The target is the core-binding (CB) domain of the tyrosine recombinase XerC from Natranaerobius thermophilus.

Target sequence: MRNELLDFLEFLKGEKNLSHYTVDNYYKDLTQAENFFNEQFELYQWDEVTHKHIRHFLAYLKDKNYEKSTTARKLSAIRSLFKFLT

Starting minibinder sequence: MSALEEYKEARASLFEASIEASFIKLRLLLRIGASREELEEFRDDVDELQKAFDEFFIFVLDNEEELPEEYERFFDKMEERFDVLDEVFDRVLQ

Co-folded model of the target and the binder:
């Protein structure tokens, strides 16, 4: 999980030339998702993450009272990572 | 049926139609030999559709204590359809 996440961040910095601030937000959002999947489902590979697991993550964020816009940003980050890994 | 339920059903129907229209447009663009730039622009349009779908999904989750089975099936179907679109884009834009 972590190596793929770091590869994605290097891709964002180098190939997409995104700002340090934007890359840092991706890092934070994806690290939170990684920790959730590790801790709640014992998932250690991004290809083990299903749409059902993502729904549990969104429910978790709702229970933590994240704003809808913040939840949407975190979901968008996950989808961007999956598109990079596919 | 409540106004909220009518709204959710109308939005779900629109998303179903929009993704099917996206498959049709992709087939058309491929048949007419659309350029890489045109295909990438259309992929951006599909990405925007997916973002709007995600916001709708979060809206439905916020309105429900538990997601009804019909919405679970709907979201499963939509996620699969978006995945297939992404696979086609990956293949043709390789």
């Amino acid at each position: 999980m972590r190596n793929e996440l770091l590869d994605f961040l290097e891709f964002l910095k180098g190939e997409k030339n995104l700002s340090h601030y934007t890359v840092d937000n991706y890092y934070k959002d994806l690290t939170q998702a990684e920790n959730f999947f590790n801790e709640q489902f014992e998932l250690y590979q991004w290809d083990e993450v299903t749409h059902k697991h993502i729904r549990h993550f969104l429910a978790y964020l709702k229970d933590k009272n994240y704003e809808k816009s913040t939840t949407a940003r975190k979901l968008s980050a996950i989808r961007s990572l999956f598109k990079f890994l596919t | 049926m409540s106004a909220l339920e009518e709204y959710k059903e109308a939005r779900a129907s629109l998303f179903e139609a929009s993704i099917e229209a996206s498959f049709i447009k992709l087939r058309l663009l491929l048949r007419i030999g659309a350029s890489r730039e045109e295909l990438e622009e259309f992929r951006d349009d599909v990405d925007e559709l997916q973002k709007a779908f995600d916001e709708f999904f979060i809206f439905v989750l916020d309105n429900e204590e538990e997601l009804p089975e019909e919405y679970e099936r709907f979201f499963d179907k939509m996620e699969e359809r978006f995945d297939v679109l992404d696979e086609v884009f990956d293949r043709v834009l390789q």

Every structure and binding outcome described here comes from computational prediction, and none has been measured.

## Variant 1: F57D

Predicted affinity falls with F57D. In the starting design, Phe57 on the binder's second helix rests against target Arg55 and Leu58, whereas the variant cannot be placed on the target with confidence. An acid beside an arginine looks reasonable, but aspartate may be too short to form an ion pair that repays the loss of the ring.

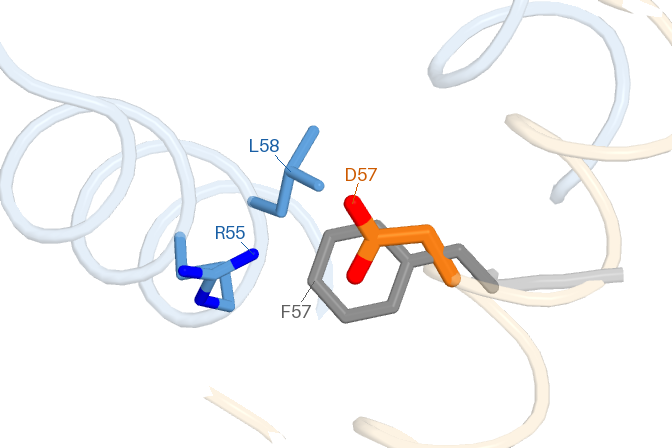
F57D beside target Arg55 and Leu58, with the old side chain in gray, the new one in orange and target residues in blue. Here and below, any dashes link polar atoms that lie close in one sampled model; the description keeps to bonds found in a majority of the models.

## Variant 2: E79K and D83E

Together, E79K and D83E are predicted to bind worse than the baseline. Both positions lie on the binder's third helix and hydrogen-bond to target His51, and Glu79 also forms a salt bridge with target Arg79. The variant has no reliable binding mode. Lysine could repel that arginine, and the longer acid could disturb the bond to the histidine, but the effects cannot be separated.

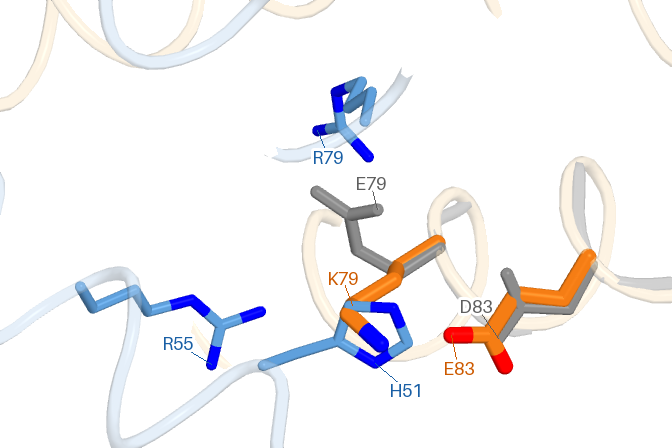
E79K and D83E, overlaid on the baseline pose, with target His51, Arg55 and Arg79.

## Variant 3: E79R

E79R alone lowers predicted affinity sharply. Binder Glu79 touches target His51 and pairs with target Arg79; with arginine in its place, the docking becomes uncertain. The likely cause is a positive charge introduced into an already basic patch, which would also fit the lysine variant.

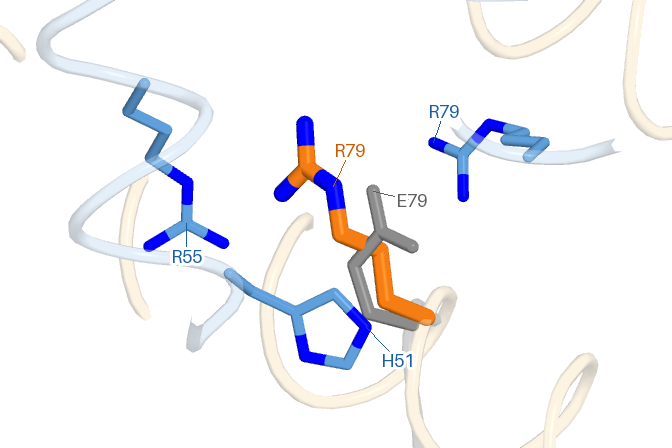
E79R, superimposed on the baseline pose, with target His51, Arg55 and Arg79.

## Variant 4: F57E and Y71I

The pair F57E and Y71I is strongly favored by the calculation and becomes the baseline. Binder Glu57 trades the ring's nonpolar contacts for a salt bridge with target Arg55, perhaps because it has the reach that aspartate lacks. Nearby, binder Ile58 now meets target Leu58, and binder Leu61 meets target Arg55. Less helpfully, binder Gln50 loses its hydrogen bond to target Lys83, and binder Arg43 comes close to that like charge.

Position 71, on the third helix, makes no lasting target contact as tyrosine or isoleucine. It could still affect how the binder's helices fit together, so the gain belongs to the pair.

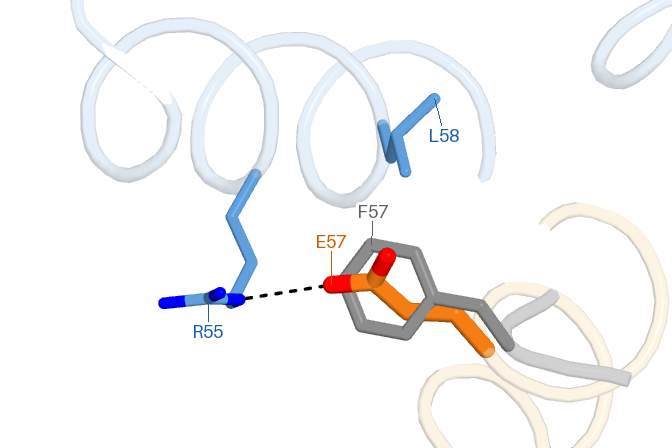
F57E with target Arg55 and Leu58.

## Variant 5: L61Q

With L61Q, predicted affinity is much lower. Leu61, late in the binder's second helix, lies against target Arg55 and Leu58 while its backbone hydrogen-bonds to target Lys62. The glutamine variant has no dependable placement. A polar amide is probably a poor cover for the target's leucine and the hydrocarbon stem of its arginine.

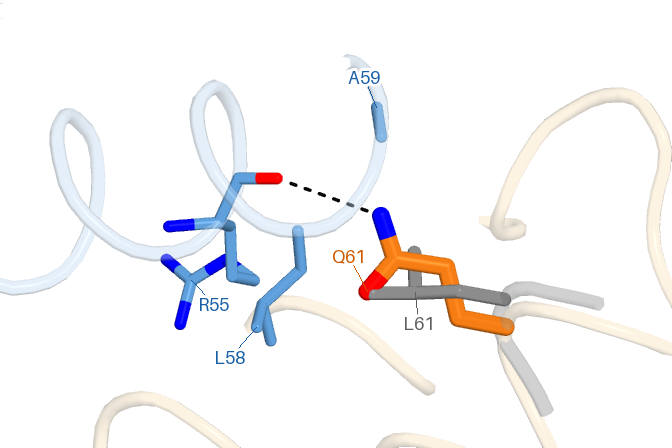
L61Q with target Arg55, Leu58 and Ala59.

## Variant 6: D62N and E72R

Combining D62N with E72R is expected to hurt binding badly. Binder Asp62 forms a salt bridge with target Lys68, and binder Glu72 pairs with target Lys52 and Arg55. Neutralizing one acid and reversing the other leaves the complex poorly defined. Weaker attraction to the basic surface is a plausible cause, though either substitution could account for most of the loss.

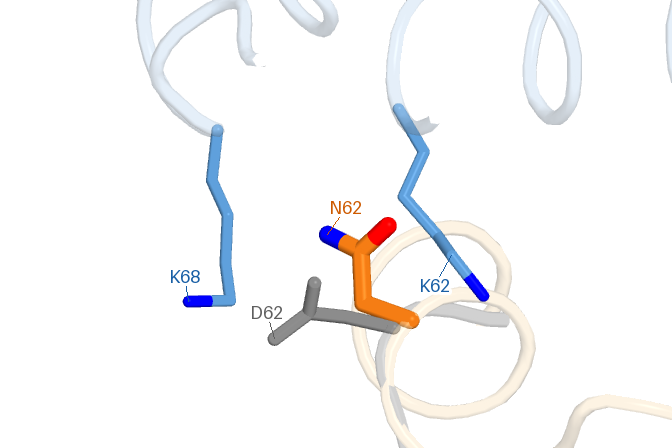
D62N, overlaid on the baseline pose, with target Lys62 and Lys68.

## Variant 7: I58A

The calculation strongly disfavors I58A. From the second helix, binder Ile58 sits among target Leu58, Lys68, Thr71 and Ala72, and the alanine variant finds no convincing pose. A lone methyl group presumably leaves this largely nonpolar site unfilled.

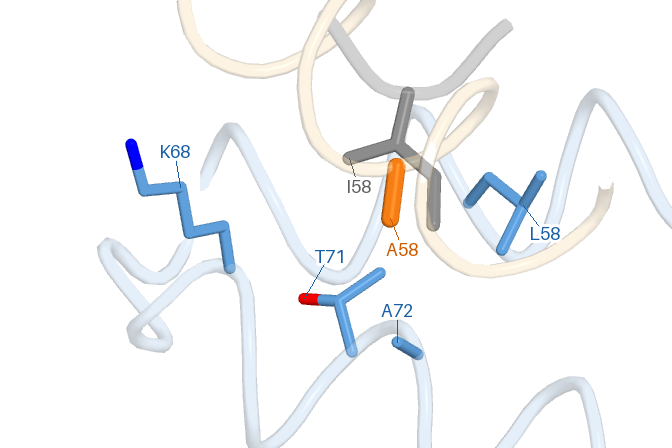
I58A with target Leu58, Lys68, Thr71 and Ala72.

## Variant 8: E79N

Predicted affinity rises with E79N, which is carried into the baseline. Binder Glu79 lies against target His51 and forms a salt bridge with target Arg79. Asparagine stays against the histidine and hydrogen-bonds to both residues. The negative charge is therefore dispensable in the model. A smaller, neutral residue may sit more comfortably between the binder's own Asp76 and Asp83.

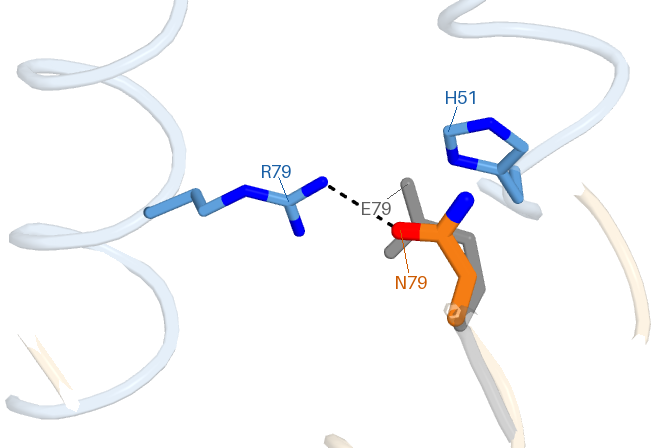
E79N with target His51 and Arg79.

## Variant 9: D47Y and I58T

A variant carrying D47Y and I58T is predicted to bind far worse. On the second helix, binder Asp47 pairs with target Lys83, and Ile58 fills the site around target Thr71 and Ala72. The variant's position on the target is uncertain. Tyrosine removes a charge, while threonine puts a smaller, polar group in a nonpolar site. The alanine result makes position 58 a suspect, but neither substitution is tested alone.

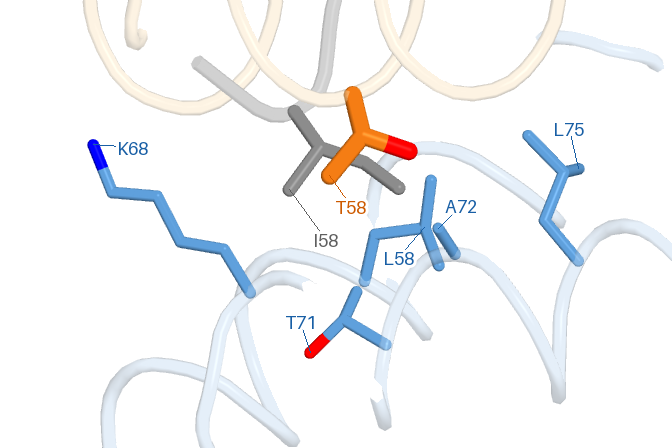
I58T with target Leu58, Lys68, Thr71, Ala72 and Leu75.

## Variant 10: I58V

I58V brings a large fall in predicted affinity. Valine keeps the isoleucine's contacts with target Lys68, Thr71 and Ala72 but no longer reaches target Leu58. Binder Glu57 now touches that leucine, and binder Asp86 leans on target Lys83, without making up the difference. The site appears sensitive to the loss of even one carbon.

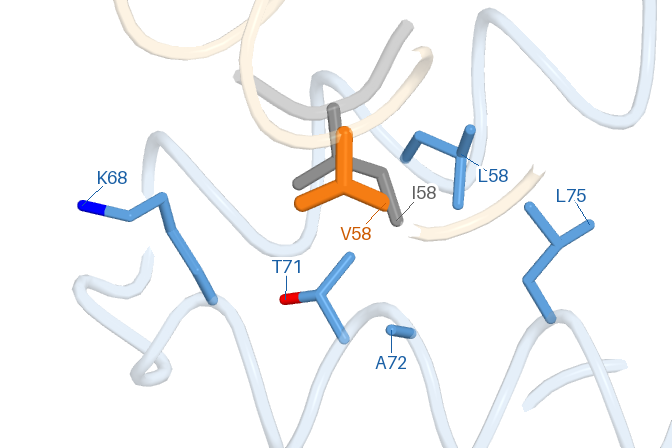
I58V with target Leu58, Lys68, Thr71, Ala72 and Leu75.

## Variant 11: D76G

Predicted affinity is far lower with D76G. Asp76, on the binder's third helix, forms salt bridges with target Lys52 and Arg55, and the glycine variant cannot be docked reliably. Glycine removes the carboxylate and also tends to destabilize helices, so both effects may contribute.

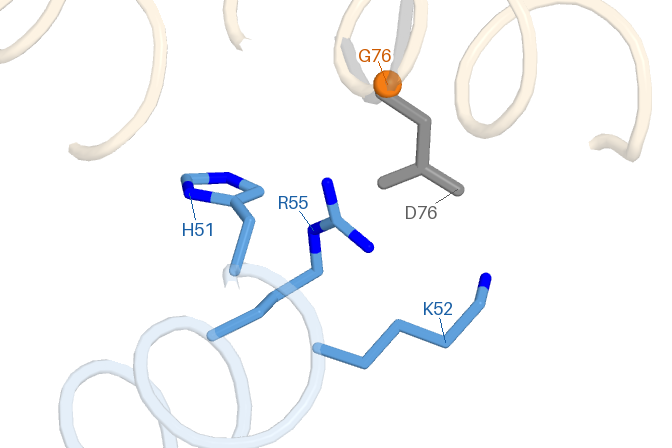
D76G, superimposed on the baseline pose, with target His51, Lys52 and Arg55.

## Variant 12: N79V

N79V leaves predicted affinity about the same, and the baseline keeps asparagine. Valine still touches target His51 but cannot make the amide's hydrogen bonds to it or to target Arg79. Meanwhile, binder Glu57 gains contact with target His51, and binder Glu72 with target Arg55. This suggests that compact size and neutrality matter more at binder position 79 than hydrogen bonding does.

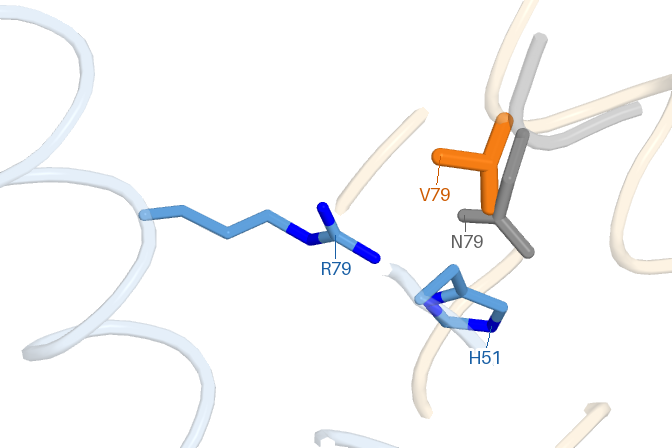
N79V with target His51 and Arg79.

## Variant 13: A52E and L85M

Making A52E and L85M together has no clear effect on predicted affinity, and neither is kept. These positions, on the binder's second and third helices respectively, have no persistent target contact before or after. Added negative charge may be of little use where it has no partner.

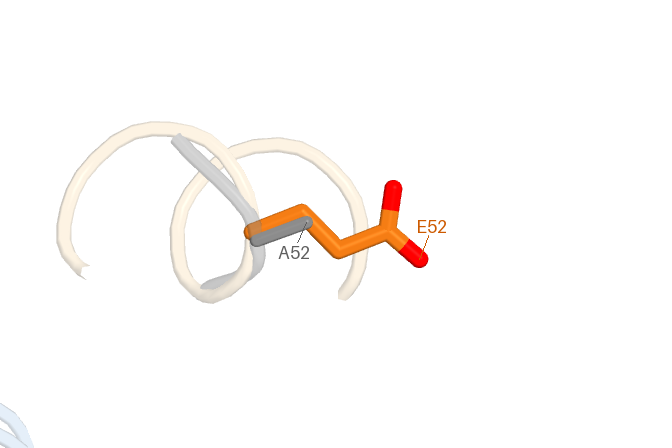
A52E, with no target residue near enough to be drawn.

## Variant 14: E72D

The calculation is essentially indifferent to E72D, so glutamate stays. In the current baseline, binder Glu72 only grazes target Arg55. Aspartate forms salt bridges with target Lys52 and Arg55, and binder Asp76 settles against that lysine. The added contacts bring no predicted benefit, possibly because Asp76 already pairs with both basic residues.

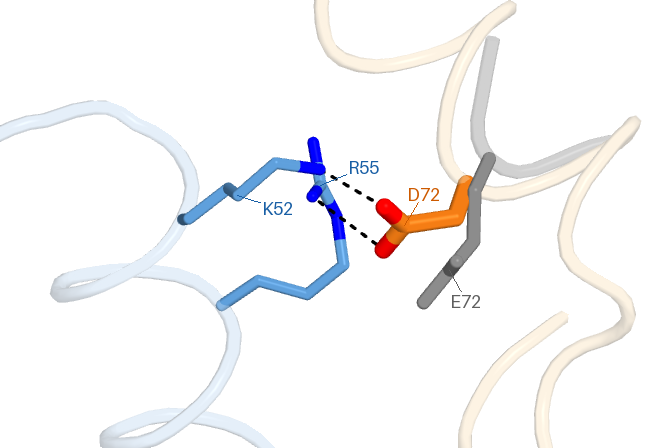
E72D with target Lys52 and Arg55.

## Variant 15: I58L

Predicted affinity drops steeply with I58L. The new leucine retains contact with target Leu58, Thr71 and Ala72 but loses target Lys68, while binder Asp76 gains contact with target Lys52. Leucine and isoleucine have the same atoms and branch at different carbons. Taken with the alanine and valine results, this suggests the site needs isoleucine's shape as well as its volume.

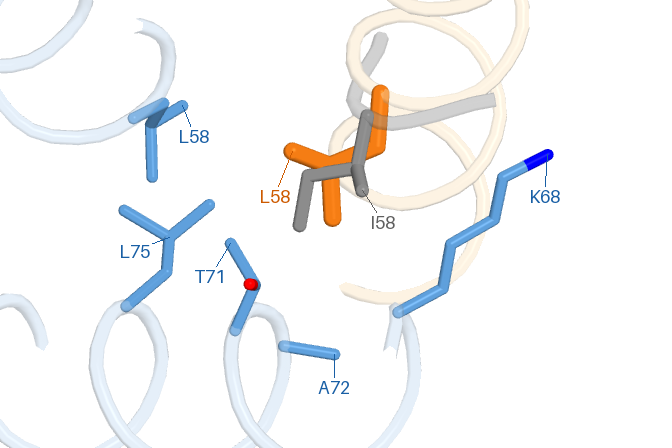
I58L with target Leu58, Lys68, Thr71, Ala72 and Leu75.

## Variant 16: D86F

D86F is predicted to bind better and joins the baseline. Binder Asp86, on the third helix, forms a salt bridge with target Lys83, whereas phenylalanine lies against the same lysine. Elsewhere, binder Asp54 loses its close packing with target Arg79 but keeps their salt bridge. Covering the lysine's hydrocarbon chain may be worth more than a further ion pair, since binder Asp47 already meets its charge.

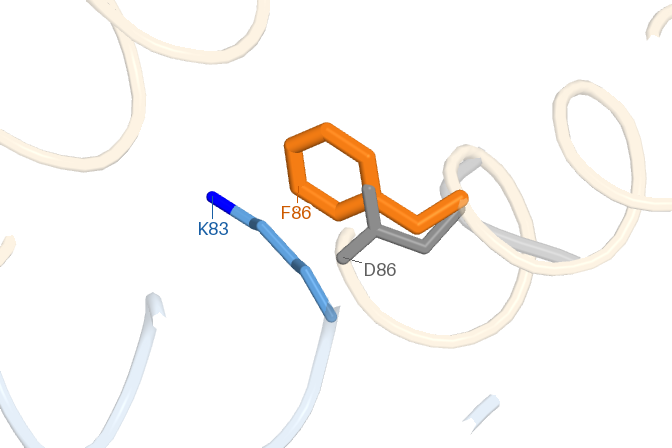
D86F with target Lys83.

## Variant 17: L61V

With L61V, predicted affinity is roughly unchanged, and leucine is retained. Valine keeps the contacts with target Arg55 and Leu58 and adds target Ala59, but the backbone hydrogen bond to target Lys62 disappears. Binder Glu57 now touches target Leu58, binder Ile58 reaches target Leu75, and the salt bridge to target Lys52 passes from binder Asp76 to Glu72. Set against the glutamine result, this suggests that position 61 needs nonpolar character but allows some variation in size.

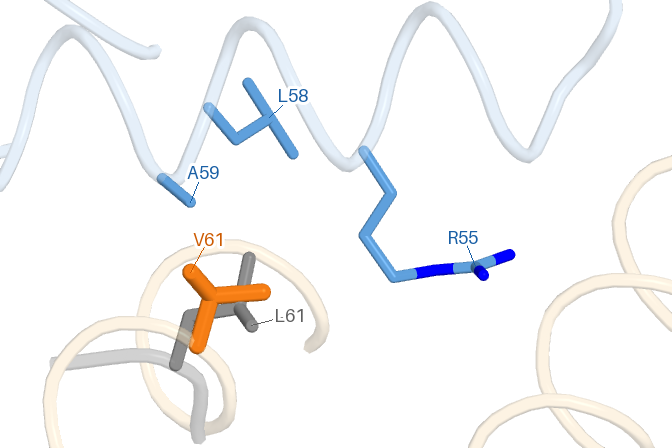
L61V with target Arg55, Leu58 and Ala59.

## The resulting design

The best design is variant 16, which carries F57E, Y71I, E79N and D86F. Its predicted affinity is far higher than that of the starting design, and its interface is modelled with confidence.

Final sequence: MSALEEYKEARASLFEASIEASFIKLRLLLRIGASREELEEFRDDVDELQKAFDEFEIFVLDNEEELPEEIERFFDKMNERFDVLFEVFDRVLQ

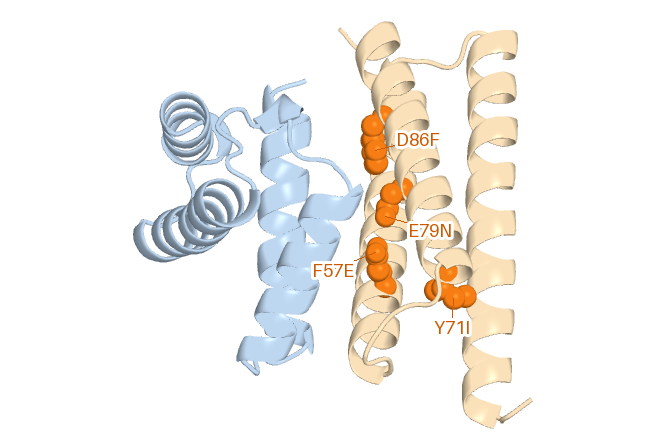
The final complex, with the target in pale blue, the binder in pale orange and side chains that differ from the start as orange spheres.

## What this target wants

The predictions favor a binder whose second and third helices present acids to the target's basic face, around a closely fitted nonpolar patch. That patch calls for isoleucine at binder position 58, against target Leu58, Lys68, Thr71 and Ala72. Beside it, position 61 accepts leucine or valine.

Among the binder's acids, Asp76 pairs with target Lys52 and Arg55, and is the best supported by a single substitution. Glu57 pairs with target Arg55 and is favored in combination with Ile71. Binder Asp47, Asp54 and Asp62 meet target Lys83, Arg79 and Lys68 respectively, although their individual value is untested. The same holds for the hydrogen bonds from binder Gln50, Asp83 and Asp90 to target Lys83, His51 and Thr86, and the backbone bond between binder Glu64 and target Lys62.

An acid is not always the preferred partner. The calculation favors a compact neutral residue, asparagine or valine, at binder position 79 beside target His51, and phenylalanine at binder position 86 against target Lys83. On the binder, it argues against positive charge at 79, aspartate at 57, glutamine at 61, glycine at 76 and even conservative replacements for Ile58.